Reading an antibody interface with the TP_0326 POTRA domain

The target was a POTRA domain of TP_0326, a putative outer membrane protein assembly factor from Treponema pallidum: KPISAISFEGLEYIARGQLDTIFSQYKGQKWTYELYLEILQKVYDLEYFSEVSPKAVPTDPEYQYVMLQFTVKER

The starting binder was an antibody Fv: VH: EVQLQESGAELVRPGTSVKMSCKAAGYTLKSILFGWVKQRPGHGLEWIGDILLGNVYINYNEKFKGKATLTADTSSSTAYMQLSSLTSEDSALYYCARLLAINLELSVYWGQGTLVTVSA VL: DIVMTQSPASLSASVGETVTITCRASENIDEFVTWYQQKQGKSPQLLVYNADSLAEGVPSRFSGSGSGTQFSLKINSLQPEDFGSYYCQHIDEDPHTFGTGTKLEIK

The two are predicted to dock like this:
């Protein structure tokens, strides 16, 4: 199943476009645990957030795509 | 390379708590995802939970909520697990592990294990 | 909760034989299976991730396969160092579940 989107909820001061630029490279890639883990590592390494809650959300009733949604709190 | 050093064996009484540690040795990366695993004879391996250094992400196995509390200290690159209200069922070998993905290759590095013996 | 059931629970084999260990998931988990080897008295070691990808340093006599609910670990031409316990694990962004384990013993 490919990733359709990576989204961030809870942004206050950090520009959504900045994150889109960083994470656009992952769109369309096959959803695997190692891909998920690599994305989580990159989110953490930005050092923008004091809390990060990831959730993989199917975007269609047939589970053909996955959206990775991060609920965050900024530092 | 990256090595995990777990704290030493614990002999403890029922009803008490124990706190064990897992230190990532070396001058390592910003992100360290620690996983914790329980192993008892006859029960195989059980995943307890995982935590990112800095406490920004914690994921528990529902079975271990209320039993295990995961924390991590960024300054020392150390993860901690506290087990509360100990019973004989908590006597086990507890491993920490580091999960890492680089270029879509998964690596898992394991500590040597911390033996906890709960003596009635 | 996803249940991972391995078979056989134990297996005796001779050096040079080929063995297959299976893992069944209680529901579809796509390819989200890892396999670990644990030698007597040692920490587990990753063998396979994503059902069929060999971890770095793992000999090519090991192979994984499967998708959905049925998964296998095959060991060709067993070597003395291959005896020990083998675990499958469902691993994704949610909490993980290990299989029941398979002990591989020398015949």
């Amino acid at each position: 199943k490919p990733i359709s989107a990576i989204s961030f909820e809870g942004l206050e001061y950090i520009a959504r476009g900045q994150l889109d630029t960083i994470f656009s490279q992952y769109k369309g890639q096959k959803w695997t645990y190692e891909l998920y883990l690599e994305i989580l590592q990159k989110v953490y390494d930005l050092e923008y957030f004091s809390e990060v809650s990831p959730k993989a959300v199917p975007t269609d009733p047939e589970y053909q795509y996955v959206m990775l949604q991060f609920t965050v709190k900024e530092r | 390379e990256v090595q995990l050093q777990e704290s030493g064996a614990e002999l403890v009484r029922p009803g008490t708590s124990v706190k064990m540690s897992c230190k990532a040795a070396g001058y390592t990366l910003k992100s360290i995802l620690f996983g914790w695993v329980k192993q008892r004879p006859g029960h195989g391996l059980e995943w307890i939970g995982d935590i990112l250094l800095g406490n920004v992400y914690i994921n528990y196995n529902e079975k271990f909520k209320g039993k295990a509390t995961l924390t991590a200290d960024t300054s020392s690159s150390t993860a901690y697990m506290q087990l509360s209200s100990l019973t004989s069922e908590d006597s086990a070998l507890y491993y920490c592990a580091r999960l890492l993905a680089i270029n879509l290759e998964l690596s898992v590095y394991w500590g040597q294990g911390t033996l906890v013996t709960v003596s009635a | 909760d996803i249940v991972m059931t391995q078979s056989p629970a134990s297996l005796s084999a001779s050096v040079g034989e080929t063995v297959t260990i299976t893992c069944r998931a209680s529901e579809n988990i796509d390819e989200f299976v890892t396999w670990y080897q644990q030698k007597q008295g040692k920490s587990p070691q990753l063998l396979v991730y994503n059902a069929d990808s060999l971890a770095e340093g793992v000999p090519s006599r090991f192979s994984g396969s499967g998708s959905g609910t049925q998964f296998s670990l095959k060991i060709n031409s067993l070597q003395p160092e291959d005896f020990g316990s083998y675990y499958c694990q469902h691993i994704d962004e949610d909490p993980h579940t290990f299989g029941t384990g398979t002990k591989l013993e020398i015949k």

Binder residues are marked HC (heavy chain) or LC (light chain), and unmarked residues belong to the target. Numbering is sequential along each chain. All structures and outcomes were computed predictions, with no experimental check.

The site covered a helical stretch from Y33 to D45, the loop before it, and a strand running through V52. The first two HC loops gathered around Y44, the third lay along Y33, E34, L37 and E38, and the LC reached K1, W31 and the start of the helix. Each mutant was built from and compared with the best design so far, called the template.

HC K30F with HC S31F raised predicted affinity, and this mutant became the template. HC S31 had touched Q41 and Y44 and hydrogen-bonded to D45. Phenylalanine gave up those bonds but extended the contact to L40. HC F30 traded contact with D45 for a backbone hydrogen bond to Y44. Covering more nonpolar helix surface may have outweighed the lost polar contacts, though neither substitution was tested alone.

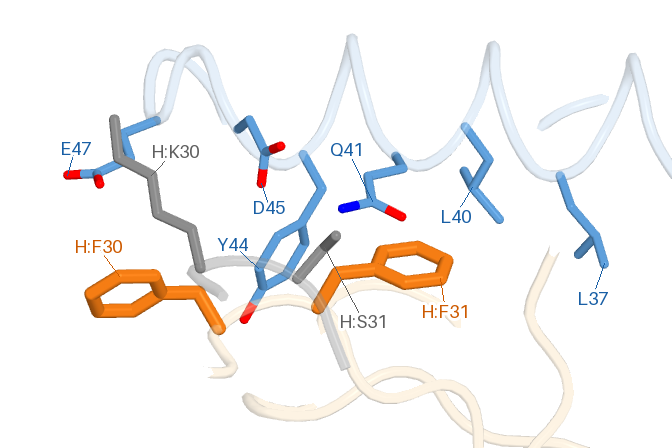
HC S31F and HC K30F near L40, Q41, Y44 and D45, with old side chains gray, new ones orange and target residues blue. In every panel, a dashed line is a polar contact in that particular model; the discussion ignores those that don't recur across predictions.

HC L99I, HC N103G and HC E105F were together predicted to be very harmful. In the template, these third-loop residues had respectively rested against Y33, made a backbone hydrogen bond to E38, and grazed E34. The mutant could not be placed reliably on the target. Altered branching, a flexible glycine and a bulky ring may have disturbed the loop's shape.

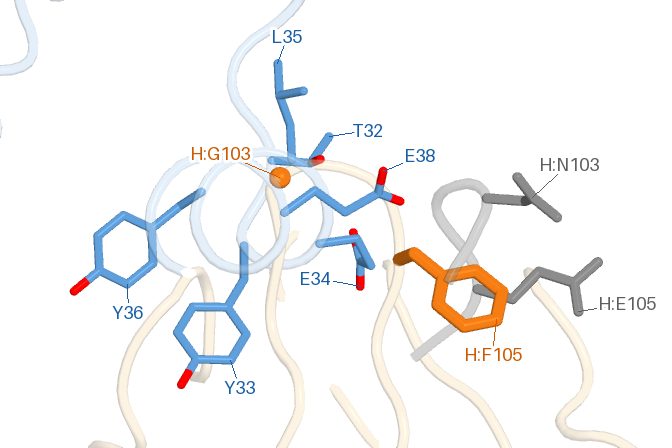
HC N103G and HC E105F overlaid on the template's pose, near Y33, E34 and E38.

With LC D30K and LC I91V, predicted affinity fell sharply. LC D30 had formed a salt bridge with K1, and LC I91 had leaned on Y33. No dependable arrangement emerged for the mutant, so repulsion between lysines and a shorter reach toward Y33 remained only possible explanations.

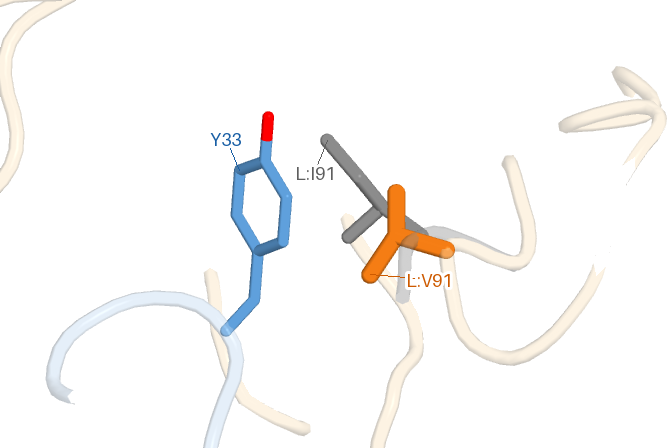
LC I91V overlaid on the template's pose, beside Y33.

HC V56W was predicted to destabilize the complex greatly. This second-loop valine had nestled among Y44, S50, E51 and V52, its backbone hydrogen-bonded to that of V52. The mutant's placement was uncertain. Backbone pairing requires a close approach, which tryptophan was probably too large to allow.

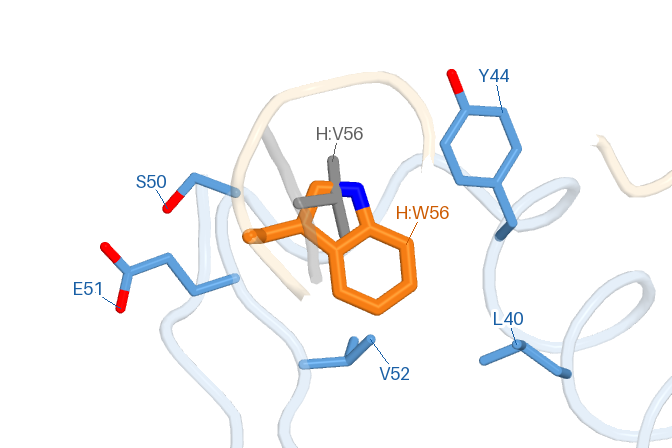
HC V56W overlaid on the template's pose, among Y44, S50, E51 and V52.

The reversions HC F30K and HC F31S, combined with HC L104G, lowered predicted affinity. HC K30 found no lasting partner, and HC S31 did not reach L40. HC L104 had covered E34 and L35 and bonded through its backbone to E38, whereas glycine only skimmed the helix. Losses at either end of the helix could have been responsible.

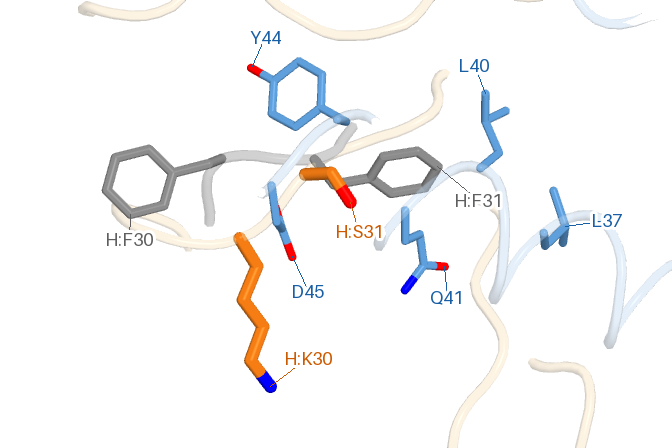
HC F31S and HC F30K near L40, Q41, Y44 and D45.

HC F30K, HC L53P and LC I91L were jointly predicted to be helpful, and all three entered the template. HC K30 exchanged the backbone bond to Y44 for a salt bridge with E47. HC P53 kept its own backbone bond to Y44 and may have stiffened the second loop. LC L91 stayed against Y33, now joined by LC H96. The charge pair was a plausible contributor, but its share could not be isolated.

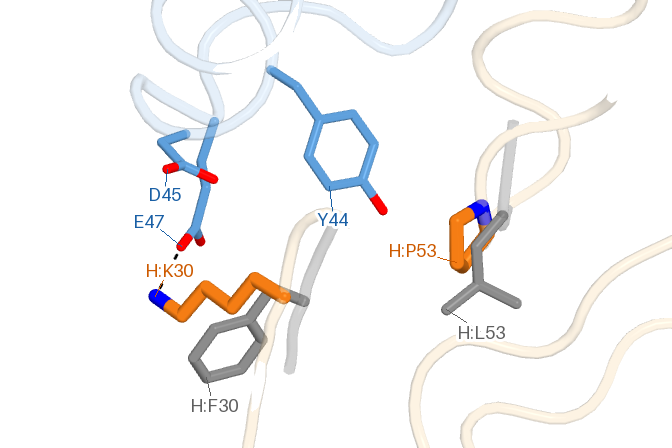
HC F30K and HC L53P near Y44, D45 and E47.

LC F32Y left predicted affinity about level and was not kept. The ring, in the first LC loop, still lay against W31, and its new hydroxyl hydrogen-bonded to that residue's backbone. Such a bond replaces bonds to water, which may explain why it brought no clear gain.

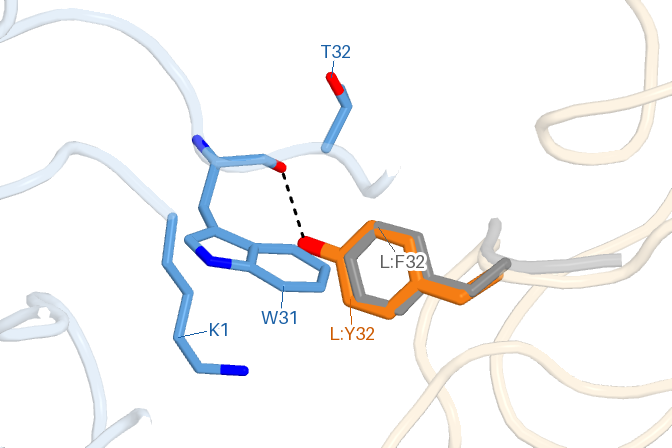
LC F32Y near K1, W31 and T32.

HC I102V, HC L104H and HC L106D caused a large fall in predicted affinity. HC I102 had only brushed E38, but HC L104 had contacted E34, L35 and E38, and HC L106 had adjoined E34. The mutant gave no trustworthy model of the complex. Replacing two leucines with polar residues, one of them an acid beside E34, was a likely cause.

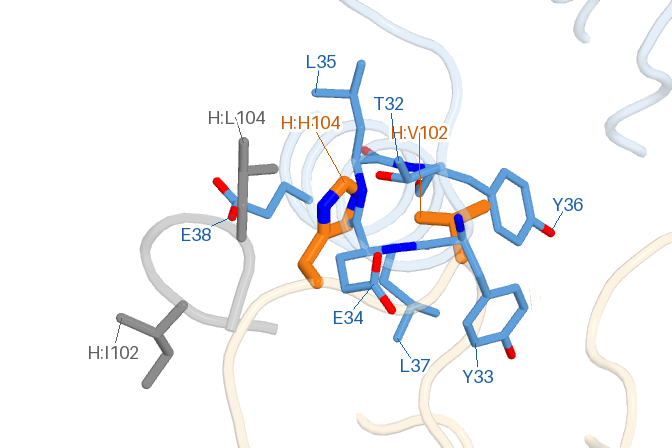
HC L104H and HC I102V overlaid on the template's pose, near E34, L35 and E38.

LC P95Q was predicted to stabilize the complex and was carried into the template. Neither proline nor glutamine made a persistent target contact from this third-loop position. Elsewhere, LC F32 gained contacts with T32 and Y33, LC E93 regained one with Y36, and LC H96 left Y33. The benefit was therefore probably indirect, with removal of proline letting the neighboring loops settle differently.

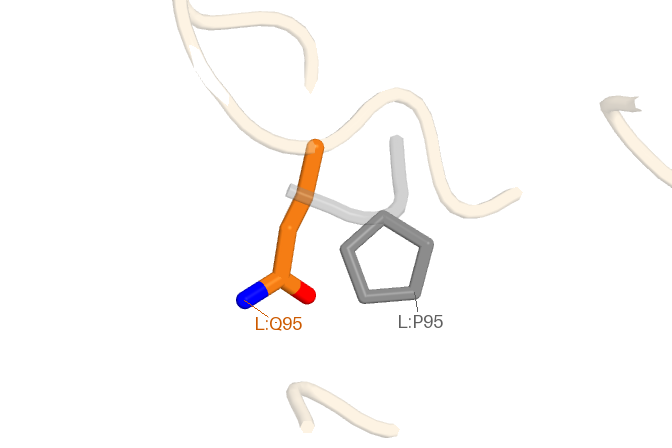
LC P95Q, with no target residue close enough to be drawn.

Pairing HC L52I with LC L91V was predicted to be harmful. HC I52 still met L40 and Y44, and LC V91 still met Y33. However, HC V56 lost contact with Y44, as did HC L106 with Y33. Both new side chains branch next to the backbone, which may have shifted their neighbors.

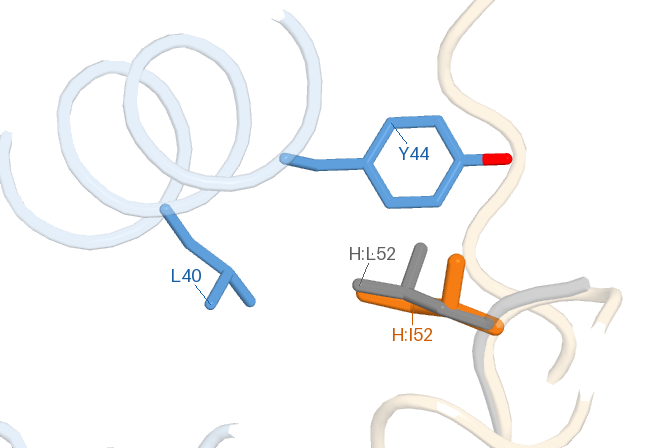
HC L52I beside L40 and Y44.

With HC P53E and LC D92N, predicted affinity fell. HC E53 preserved the backbone bond to Y44, and LC N92, like the aspartate, hardly reached Y33. LC E93 lost a hydrogen bond to the A56 backbone, but the contacts offered no clear explanation.

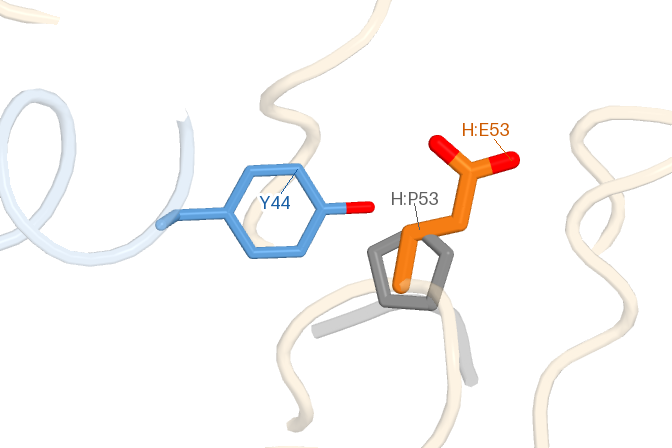
HC P53E beside Y44.

HC V56L with HC I102L was predicted to destabilize the complex. HC L56 retained valine's partners and the backbone bond to V52, while HC L102 remained marginal to E38. LC F32 lost contact with Y33, and LC E93 its bond to A56. Together with the tryptophan result, this suggested limited room around HC V56, although the second substitution left the attribution open.

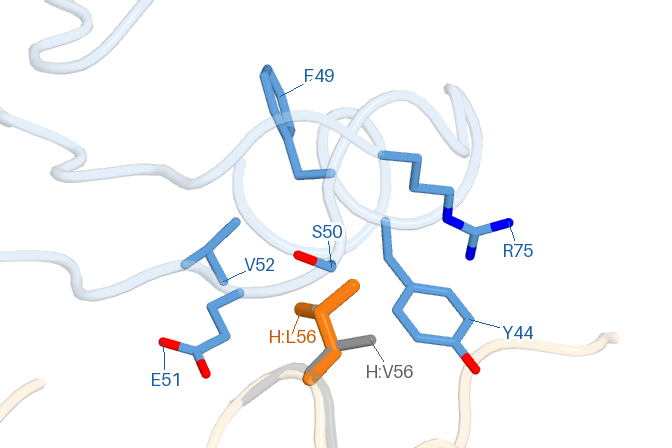
HC V56L among Y44, S50, E51 and V52.

HC L100S was predicted to be harmless, and the template stayed unchanged. Leucine had lightly touched L37 and Q41, and serine grazed only L37. Even within the third HC loop, a hydrophobic side chain apparently added little when it covered so little of the target.

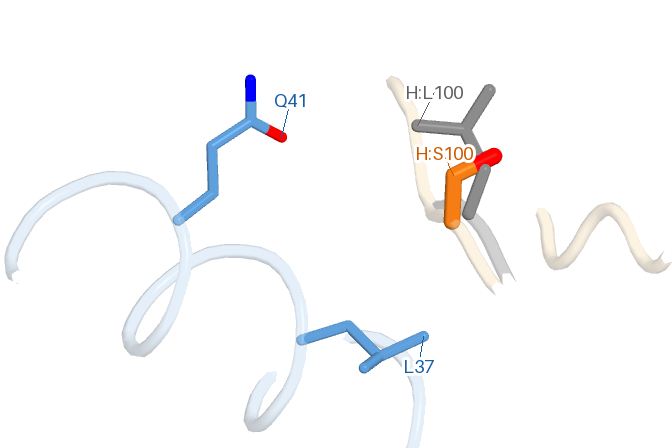
HC L100S near L37 and Q41.

HC L99M made little difference to predicted affinity and was set aside. Leucine's firm contact with Y33 gave way to glancing contacts with Y33 and L37, so the position seemed to tolerate a looser nonpolar fit. The bond from LC E93 to A56 also vanished, this time without evident cost.

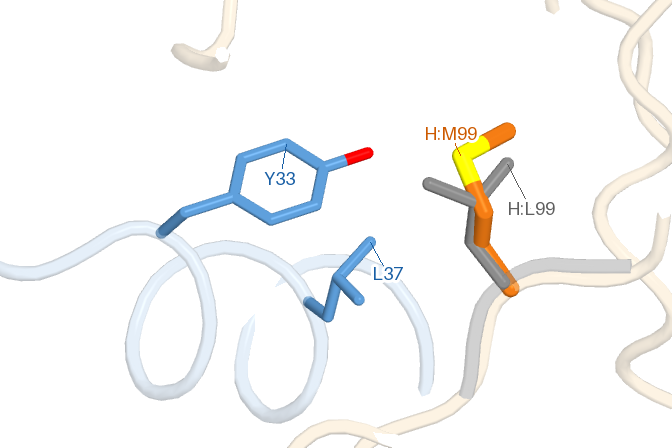
HC L99M near Y33 and L37.

HC I102V alone was predicted to be neutral and was not adopted. Both side chains sat at the fringe of E38. Although the template had since changed, this pointed to HC L104H, HC L106D or both as the source of the earlier triple mutant's large loss.

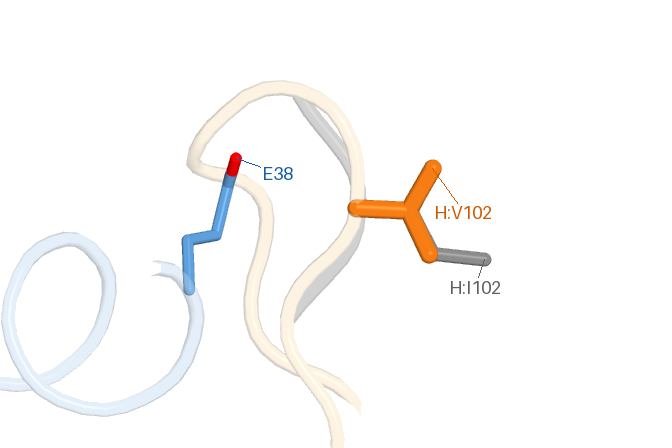
HC I102V beside E38.

After LC Y49D, predicted affinity held roughly steady, and the template was retained. The framework tyrosine had rested on E34, and aspartate put a like charge near it. New hydrogen bonds from LC N50 to E34 and LC H96 to Y33, plus a salt bridge from LC E31 to target K30, may have offset the repulsion.

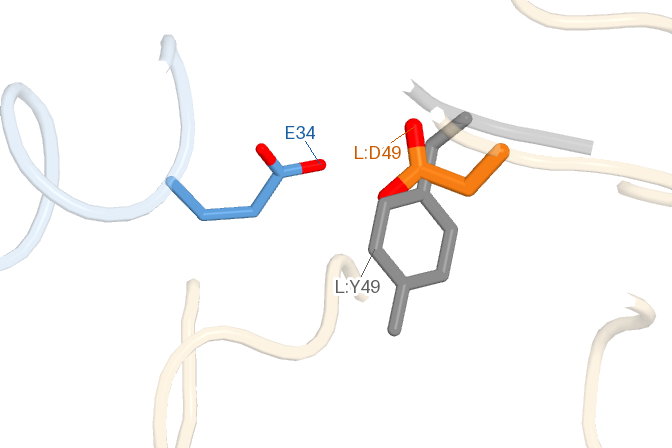
LC Y49D beside E34.

LC F32M was predicted to be harmless but was not carried forward. Methionine covered W31, T32 and Y33 as phenylalanine had, suggesting that an aromatic ring was not essential there.

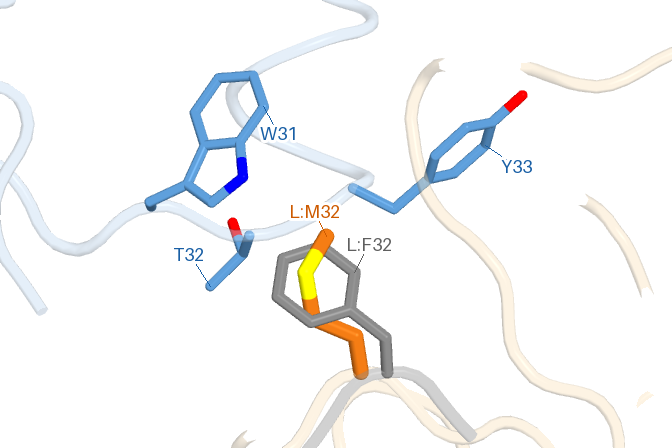
LC F32M near W31, T32 and Y33.

The best design overall carried HC S31F, HC L53P, LC I91L and LC P95Q, and its predicted affinity was far above that of the start: VH: EVQLQESGAELVRPGTSVKMSCKAAGYTLKFILFGWVKQRPGHGLEWIGDILPGNVYINYNEKFKGKATLTADTSSSTAYMQLSSLTSEDSALYYCARLLAINLELSVYWGQGTLVTVSA VL: DIVMTQSPASLSASVGETVTITCRASENIDEFVTWYQQKQGKSPQLLVYNADSLAEGVPSRFSGSGSGTQFSLKINSLQPEDFGSYYCQHLDEDQHTFGTGTKLEIK

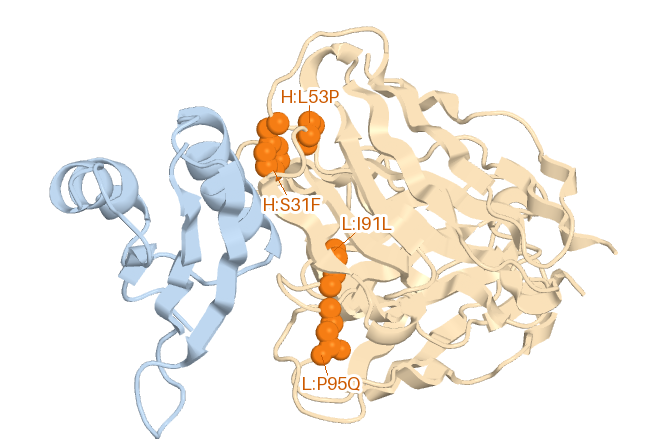
The final complex, with the target pale blue, the binder pale orange and side chains that differ from the start shown as orange spheres.

The predictions favored a binder that covered both ends of the helix with nonpolar side chains. Around L40 and Y44, that meant an aromatic HC F31 and leucine at HC 52, with proline at HC 53 and a compact HC V56 pairing its backbone with V52. From Y33 to E38, it meant leucines at HC 104, HC 106 and LC 91, with backbone bonds from HC N103 and HC L104 to E38. At the edges, the favored design paired HC K30 with E47 and LC D30 with K1, and away from direct contact it preferred glutamine to proline at LC 95. Many of these preferences rested on combined substitutions.

HC 99, HC 100, HC 102, LC 32 and LC 49 tolerated the single substitutions tried. The predictions argued against extra bulk at HC 56 and, less directly, against glycine or polar replacements for HC L104 and HC L106, valine at LC 91, and a positive charge facing K1.